The starting design is a 74-residue helical minibinder set against an HPt domain-containing protein from Gammaproteobacteria, or possibly one domain of it. Every structure and binding outcome here comes from computation, with no experimental measurement behind it.

Target sequence: MLNLNNLKEITDGDPELLDQLIKTFIETTREDMQELKNAVKNRQSSLVAATAHRIKGGAAIVGATQLYSMAGDMERLGINELETNYDSLLLDMQNNFTAIENLYTGFWWCI

Starting binder sequence: MKTKRQKLIEKFVEVAFEFFRGGEDEDFDSIEEAMEAAKELGKIVREIKESGGDKKDLIKALEKLRERLKKDRQ

The binder engages a mostly helical surface through its first, third and fourth helices. In helix 1, Phe20 rests against target Thr24, Phe25, Gly58 and Ile61, and Phe19 also meets Ile61. Helix 3 runs from target Tyr68 past Ile10 to Asp12. Helix 4 lies along target Leu17, Gln20, Thr24 and Thr28, with salt bridges at both ends.

Each design adds mutations to the parent, the best binder so far.

## Design 1: G22E, G23S

With G22E and G23S, computed binding goes down sharply. Binder Gly22, in a loop, makes a backbone hydrogen bond to target His53. Glu22 loses it and only grazes target Arg54, though Ser23 forms a backbone bond to His53 instead. The turn may need glycine's flexibility, but neither mutation is tested alone.

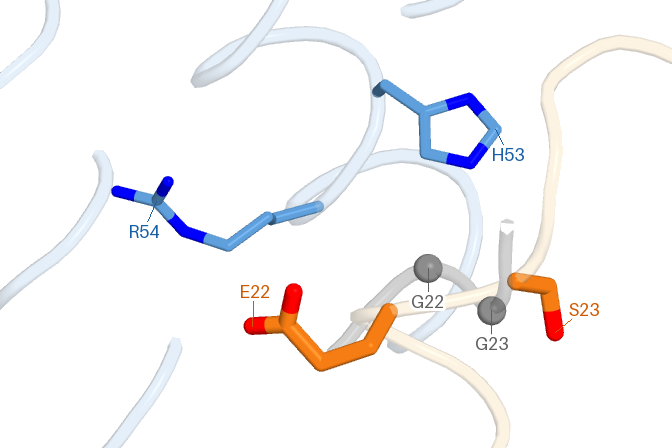
G22E and G23S beside target His53 and Arg54, with old side chains gray, new ones orange and target residues blue. Throughout, dashed lines are the polar contacts of just the one model drawn; the description keeps to bonds found in a majority of the models.

## Design 2: I31G, L62Y

I31G and L62Y leave predicted affinity about level, so the parent stays. Gly31 gives up the isoleucine's contacts with target Gly63, Thr65 and Tyr68, while Tyr62 keeps target Gln20 and reaches Leu21. A loss at one site may be offsetting a gain at the other.

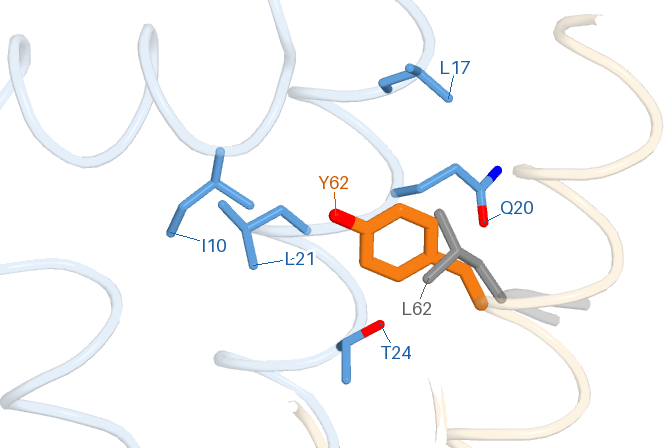
L62Y with target Ile10, Leu17, Gln20, Leu21 and Thr24.

## Design 3: F20D, R21E, K39M

This design carries F20D, R21E and K39M, and it underperforms badly in silico, with no reliable placement on the target. F20D puts a small charged group where a ring fills a largely nonpolar patch around target Phe25 and Ile61, a plausible main cause. R21E also reverses a charge near target Arg54, and K39M removes the partner of target Glu9.

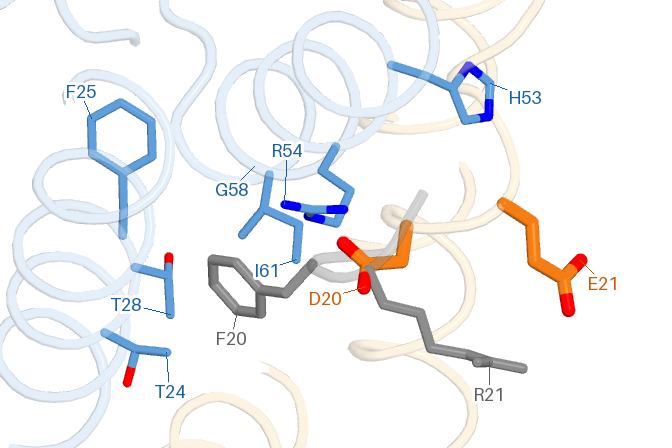
F20D and R21E laid onto the parent's pose, near target Thr24, Phe25, Arg54 and Ile61.

## Design 4: F12K, D27N, E63S

After F12K, D27N and E63S, predicted affinity falls steeply and the docking becomes uncertain. The contacts do not explain this: binder Phe12 and Glu63 only brush target Ile10 and Gln20, and Asp27 has no lasting partner. Replacing Phe12 with a charge could disturb the binder's own core.

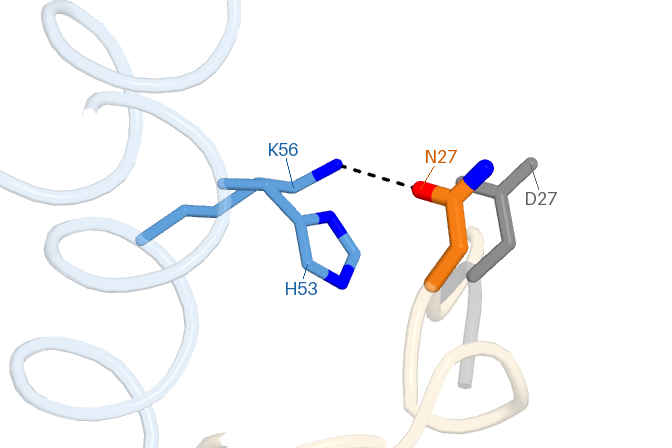
D27N with target His53 and Lys56.

## Design 5: E26I, L58V

E26I and L58V send computed binding far down. Ile26 gains a backbone hydrogen bond to target His53, but the shorter Val58 no longer reaches target Leu17. The binder shifts, pulling Phe19 away from target Ile61 and Phe20 from target Thr24 and Phe25. Losing this aromatic packing probably outweighs the new contacts.

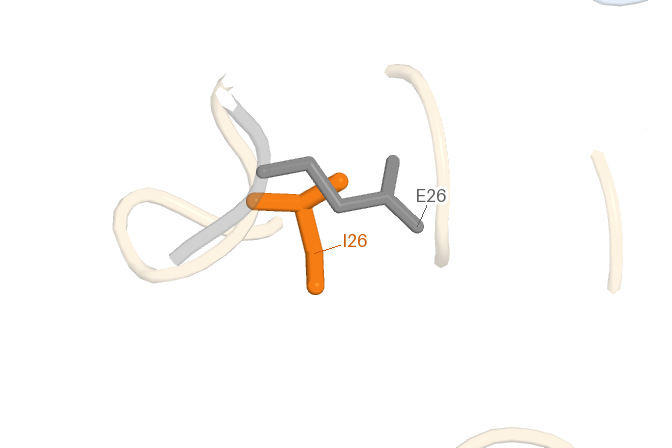
E26I, with no target residue close enough to draw.

## Design 6: F19W, E24Y

With F19W and E24Y, predicted affinity rises, and this design becomes the parent. The larger ring of Trp19 extends from target Ile61 to Gly57 and Ala60, whose minimal side chains leave room for a flat aromatic. Glu24 has no stable partner, whereas Tyr24 lies against target His53 and Gly57 and hydrogen bonds to their backbones. Either mutation, or both, could account for the gain.

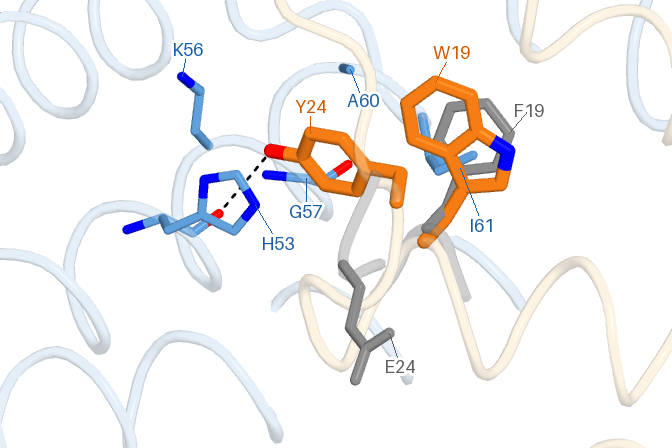
F19W and E24Y with target His53, Lys56, Gly57, Ala60 and Ile61.

## Design 7: R5K, K49R, L62F

The design with R5K, K49R and L62F outperforms the parent in silico, and all three mutations carry forward. Leu62 touches only target Gln20, while Phe62 also covers the nonpolar Leu17 and Leu21. Arg49 gives up the lysine's backbone hydrogen bond to target Asp12 but forms salt bridges with both Asp12 and Asp14. Position 5 stays off the interface, so the other two are likelier contributors. The gain comes despite Trp19 losing target Gly57 and Tyr24 losing its hydrogen bonds to target His53.

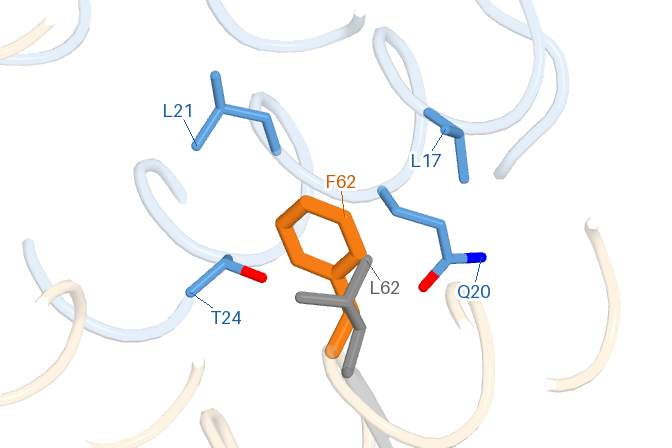
L62F with target Leu17, Gln20, Leu21 and Thr24.

## Design 8: F62Y, R73Y

Computed binding goes down heavily with F62Y and R73Y. Tyr62 keeps the ring's contacts and adds a hydrogen bond to the backbone of target Ile10. Tyr73 settles against target Thr28, Glu31 and Asp32, trading the arginine's salt bridge with Asp32 for hydrogen bonds. Since tyrosine at 62 appears tolerated in design 2, the lost charge is the likelier cost, although binder Arg21 now pairs with Asp32.

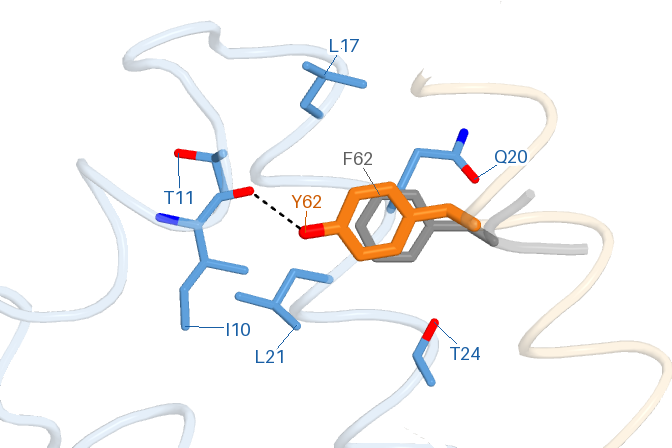
F62Y with target Ile10, Thr11, Leu17, Gln20, Leu21 and Thr24.

## Design 9: D25E, F62L, L69D

D25E, F62L and L69D bring a large fall in predicted affinity. Glu25 loses the aspartate's contact with target His53 and its salt bridge to target Lys56. Leu62 falls short of target Leu17. Asp69 abandons target Thr28 and puts a negative charge near target Glu31. Each change could plausibly contribute.

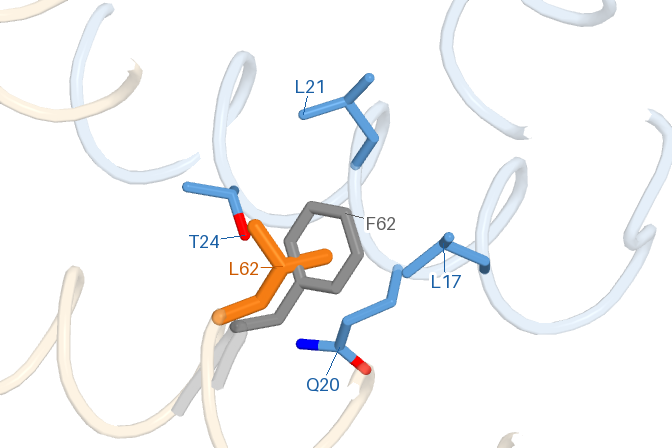
F62L with target Leu17, Gln20, Leu21 and Thr24.

## Design 10: R46H, L69V

Combining R46H with L69V underperforms the parent in silico. Binder Arg46 forms a salt bridge with target Glu9 and leans on Asp12, while the shorter, mostly neutral histidine holds neither. Val69 still meets target Thr28, which points to position 46 as the more probable cause.

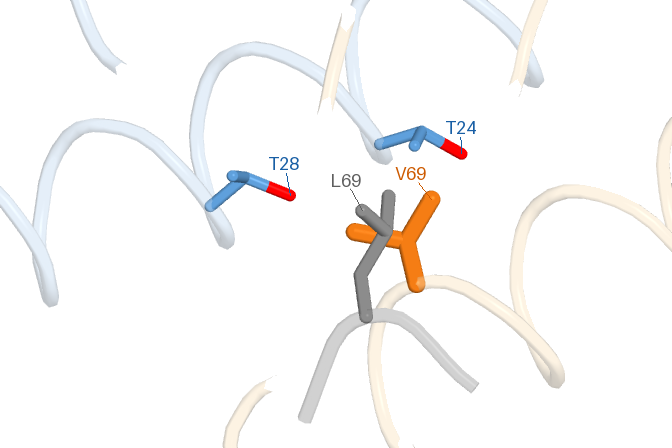
L69V with target Thr24 and Thr28.

## Design 11: I31L, L41Y, L69F

Predicted affinity falls a long way with I31L, L41Y and L69F. Leu31 keeps target Ala60, Thr65 and Tyr68 but loses Gly63. Tyr41 adds target Ile61 to its contact with Ile10, and Phe69 stays on target Thr28. These modest changes do not account for so large a drop, though two new rings might crowd the interface.

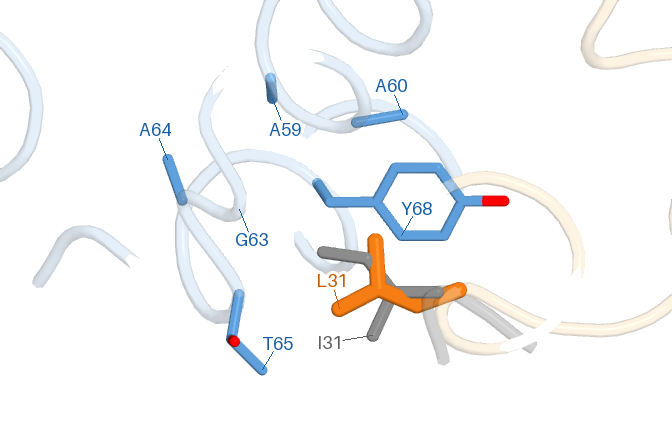
I31L with target Ala60, Gly63, Thr65, Tyr68 and their neighbors.

## Design 12: I59L, R73K

For the conservative pair I59L and R73K, computed binding goes down. Leu59 moves from target Gln20 to Glu16 and Leu17. Lys73 keeps the salt bridge with target Asp32 and adds one with Glu35, so charge at 73 is not enough to preserve the parent's standing. Small losses elsewhere, such as binder Leu65 leaving target Thr24, may matter.

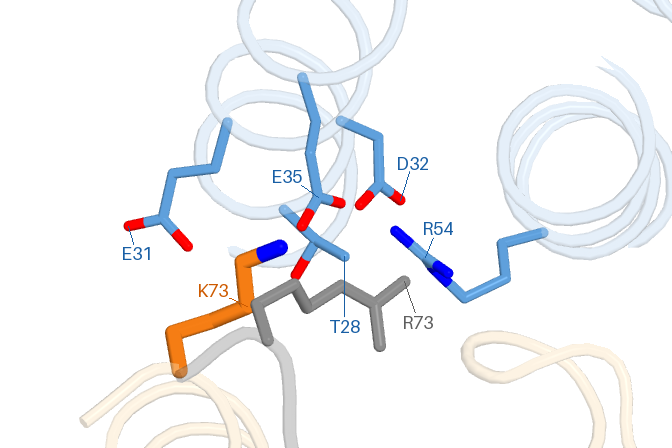
R73K with target Thr28, Glu31, Asp32, Glu35 and Arg54.

## Design 13: F20K, I59V, L65K

With F20K, I59V and L65K, the binder underperforms by a wide margin in silico and finds no dependable binding position. In the parent, Phe20 sits among target Leu21, Phe25 and Ile61, while Ile59 and Leu65 meet target Gln20 and Thr24. As in design 3, a charge replaces the ring at 20, suggesting that this patch rejects either sign, though other mutations accompany it both times.

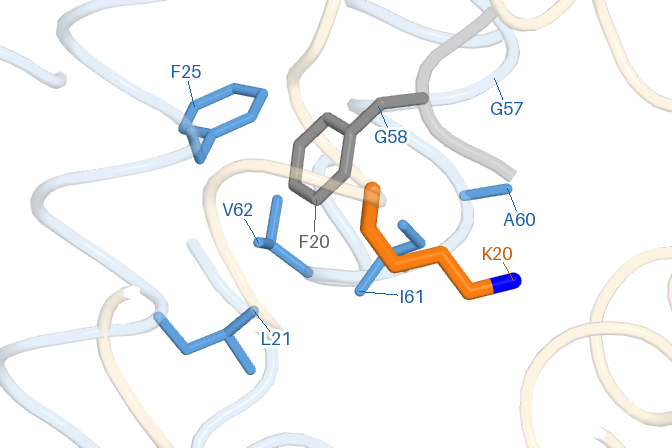
F20K laid onto the parent's pose, near target Leu21, Phe25, Gly58 and Ile61.

## Design 14: R46L, R73P

Predicted affinity falls with R46L and R73P. Neither new residue keeps a regular contact, so the salt bridges from these positions to target Glu9 and Asp32 disappear. This fits a preference for positive charge at both sites, and proline may also fray the end of helix 4.

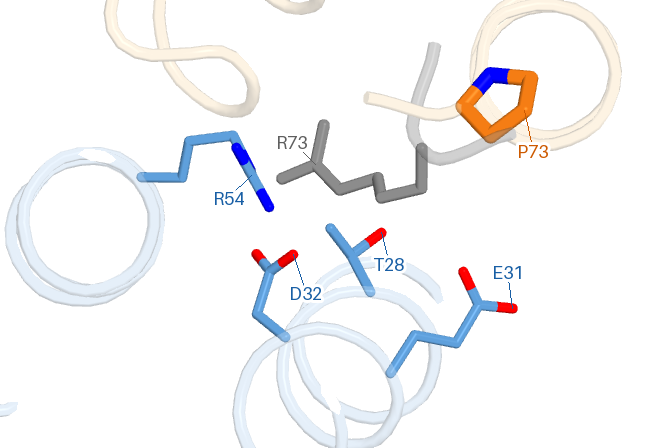
R73P with target Thr28, Glu31, Asp32 and Arg54.

## Design 15: R21Y, R66A, R73F

R21Y, R66A and R73F drive computed binding steeply down. Binder Arg66 hydrogen bonds to target Gln20 and Thr24 and lies along Lys23, whereas Ala66 hardly reaches Thr24. Phe73 loses target Asp32, and Tyr21, like the arginine it replaces, only skims target Arg54. The lost polar anchors of helix 4 are the likeliest explanation.

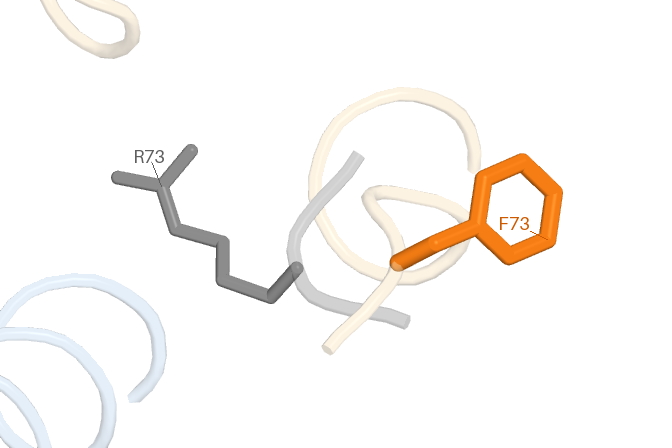
R73F with the parent laid onto the new pose and no target residue close enough to draw.

## Design 16: R21L, L65A

The design with R21L and L65A greatly underperforms in silico. Position 21 is marginal to the interface before and after, while Ala65 loses the leucine's contact with target Thr24. Binder Arg46 and Lys55 also lose salt bridges to target Glu9 and Asp14. Leu65 may help seat helix 4, but the pair is not separated.

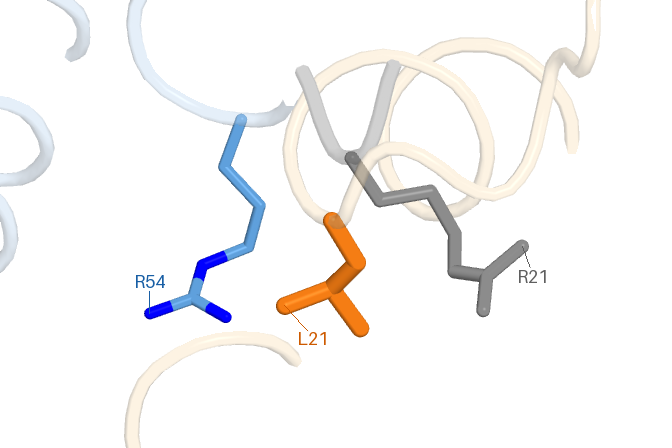
R21L with target Arg54.

## The resulting binder

Design 7 is the overall best, carrying R5K, F19W, E24Y, K49R and L62F. Its modelled interface is confident, and its predicted affinity is far above that of the starting design.

Final binder sequence: MKTKKQKLIEKFVEVAFEWFRGGYDEDFDSIEEAMEAAKELGKIVREIRESGGDKKDLIKAFEKLRERLKKDRQ

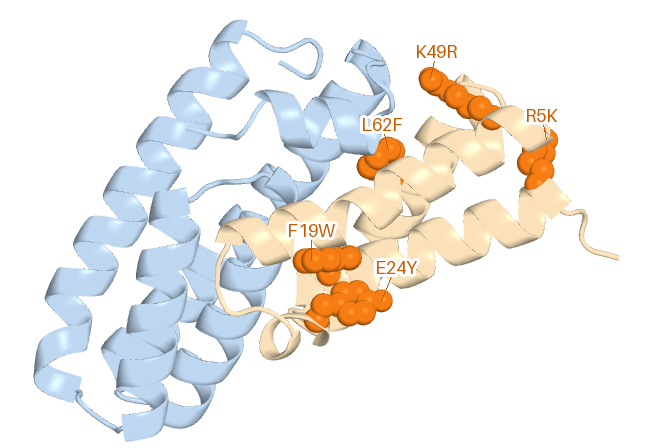
The final complex, with the target pale blue, the binder pale orange and side chains changed from the start as orange spheres.

## What the target favors

The predictions favor an aromatic center: binder Phe20 against target Leu21, Phe25 and Ile61, Trp19 beside Ile61, and Phe62 over target Leu17 and Leu21. Tyr24 arrives with an improvement but has no firm contact in the final model. Around this center, the best design keeps aliphatic side chains at binder positions 31, 41, 58, 59, 65 and 69.

At the edges, they favor positive residues facing the target's acids: binder Arg46 at Glu9, Arg49 at Asp12 and Asp14, Lys55 at Asp14 and Glu16, and Arg73 at Asp32. Binder Arg66 supplies hydrogen bonds to target Gln20 and Thr24, and Asp25 pairs with target Lys56.

The predictions argue against charge at binder position 20, an acid at 69, shorter side chains at 58 or 65, and replacing the glycines at 22 and 23 or the arginines at 21, 46, 66 and 73. Every design changes several residues at once, so these preferences remain inferences.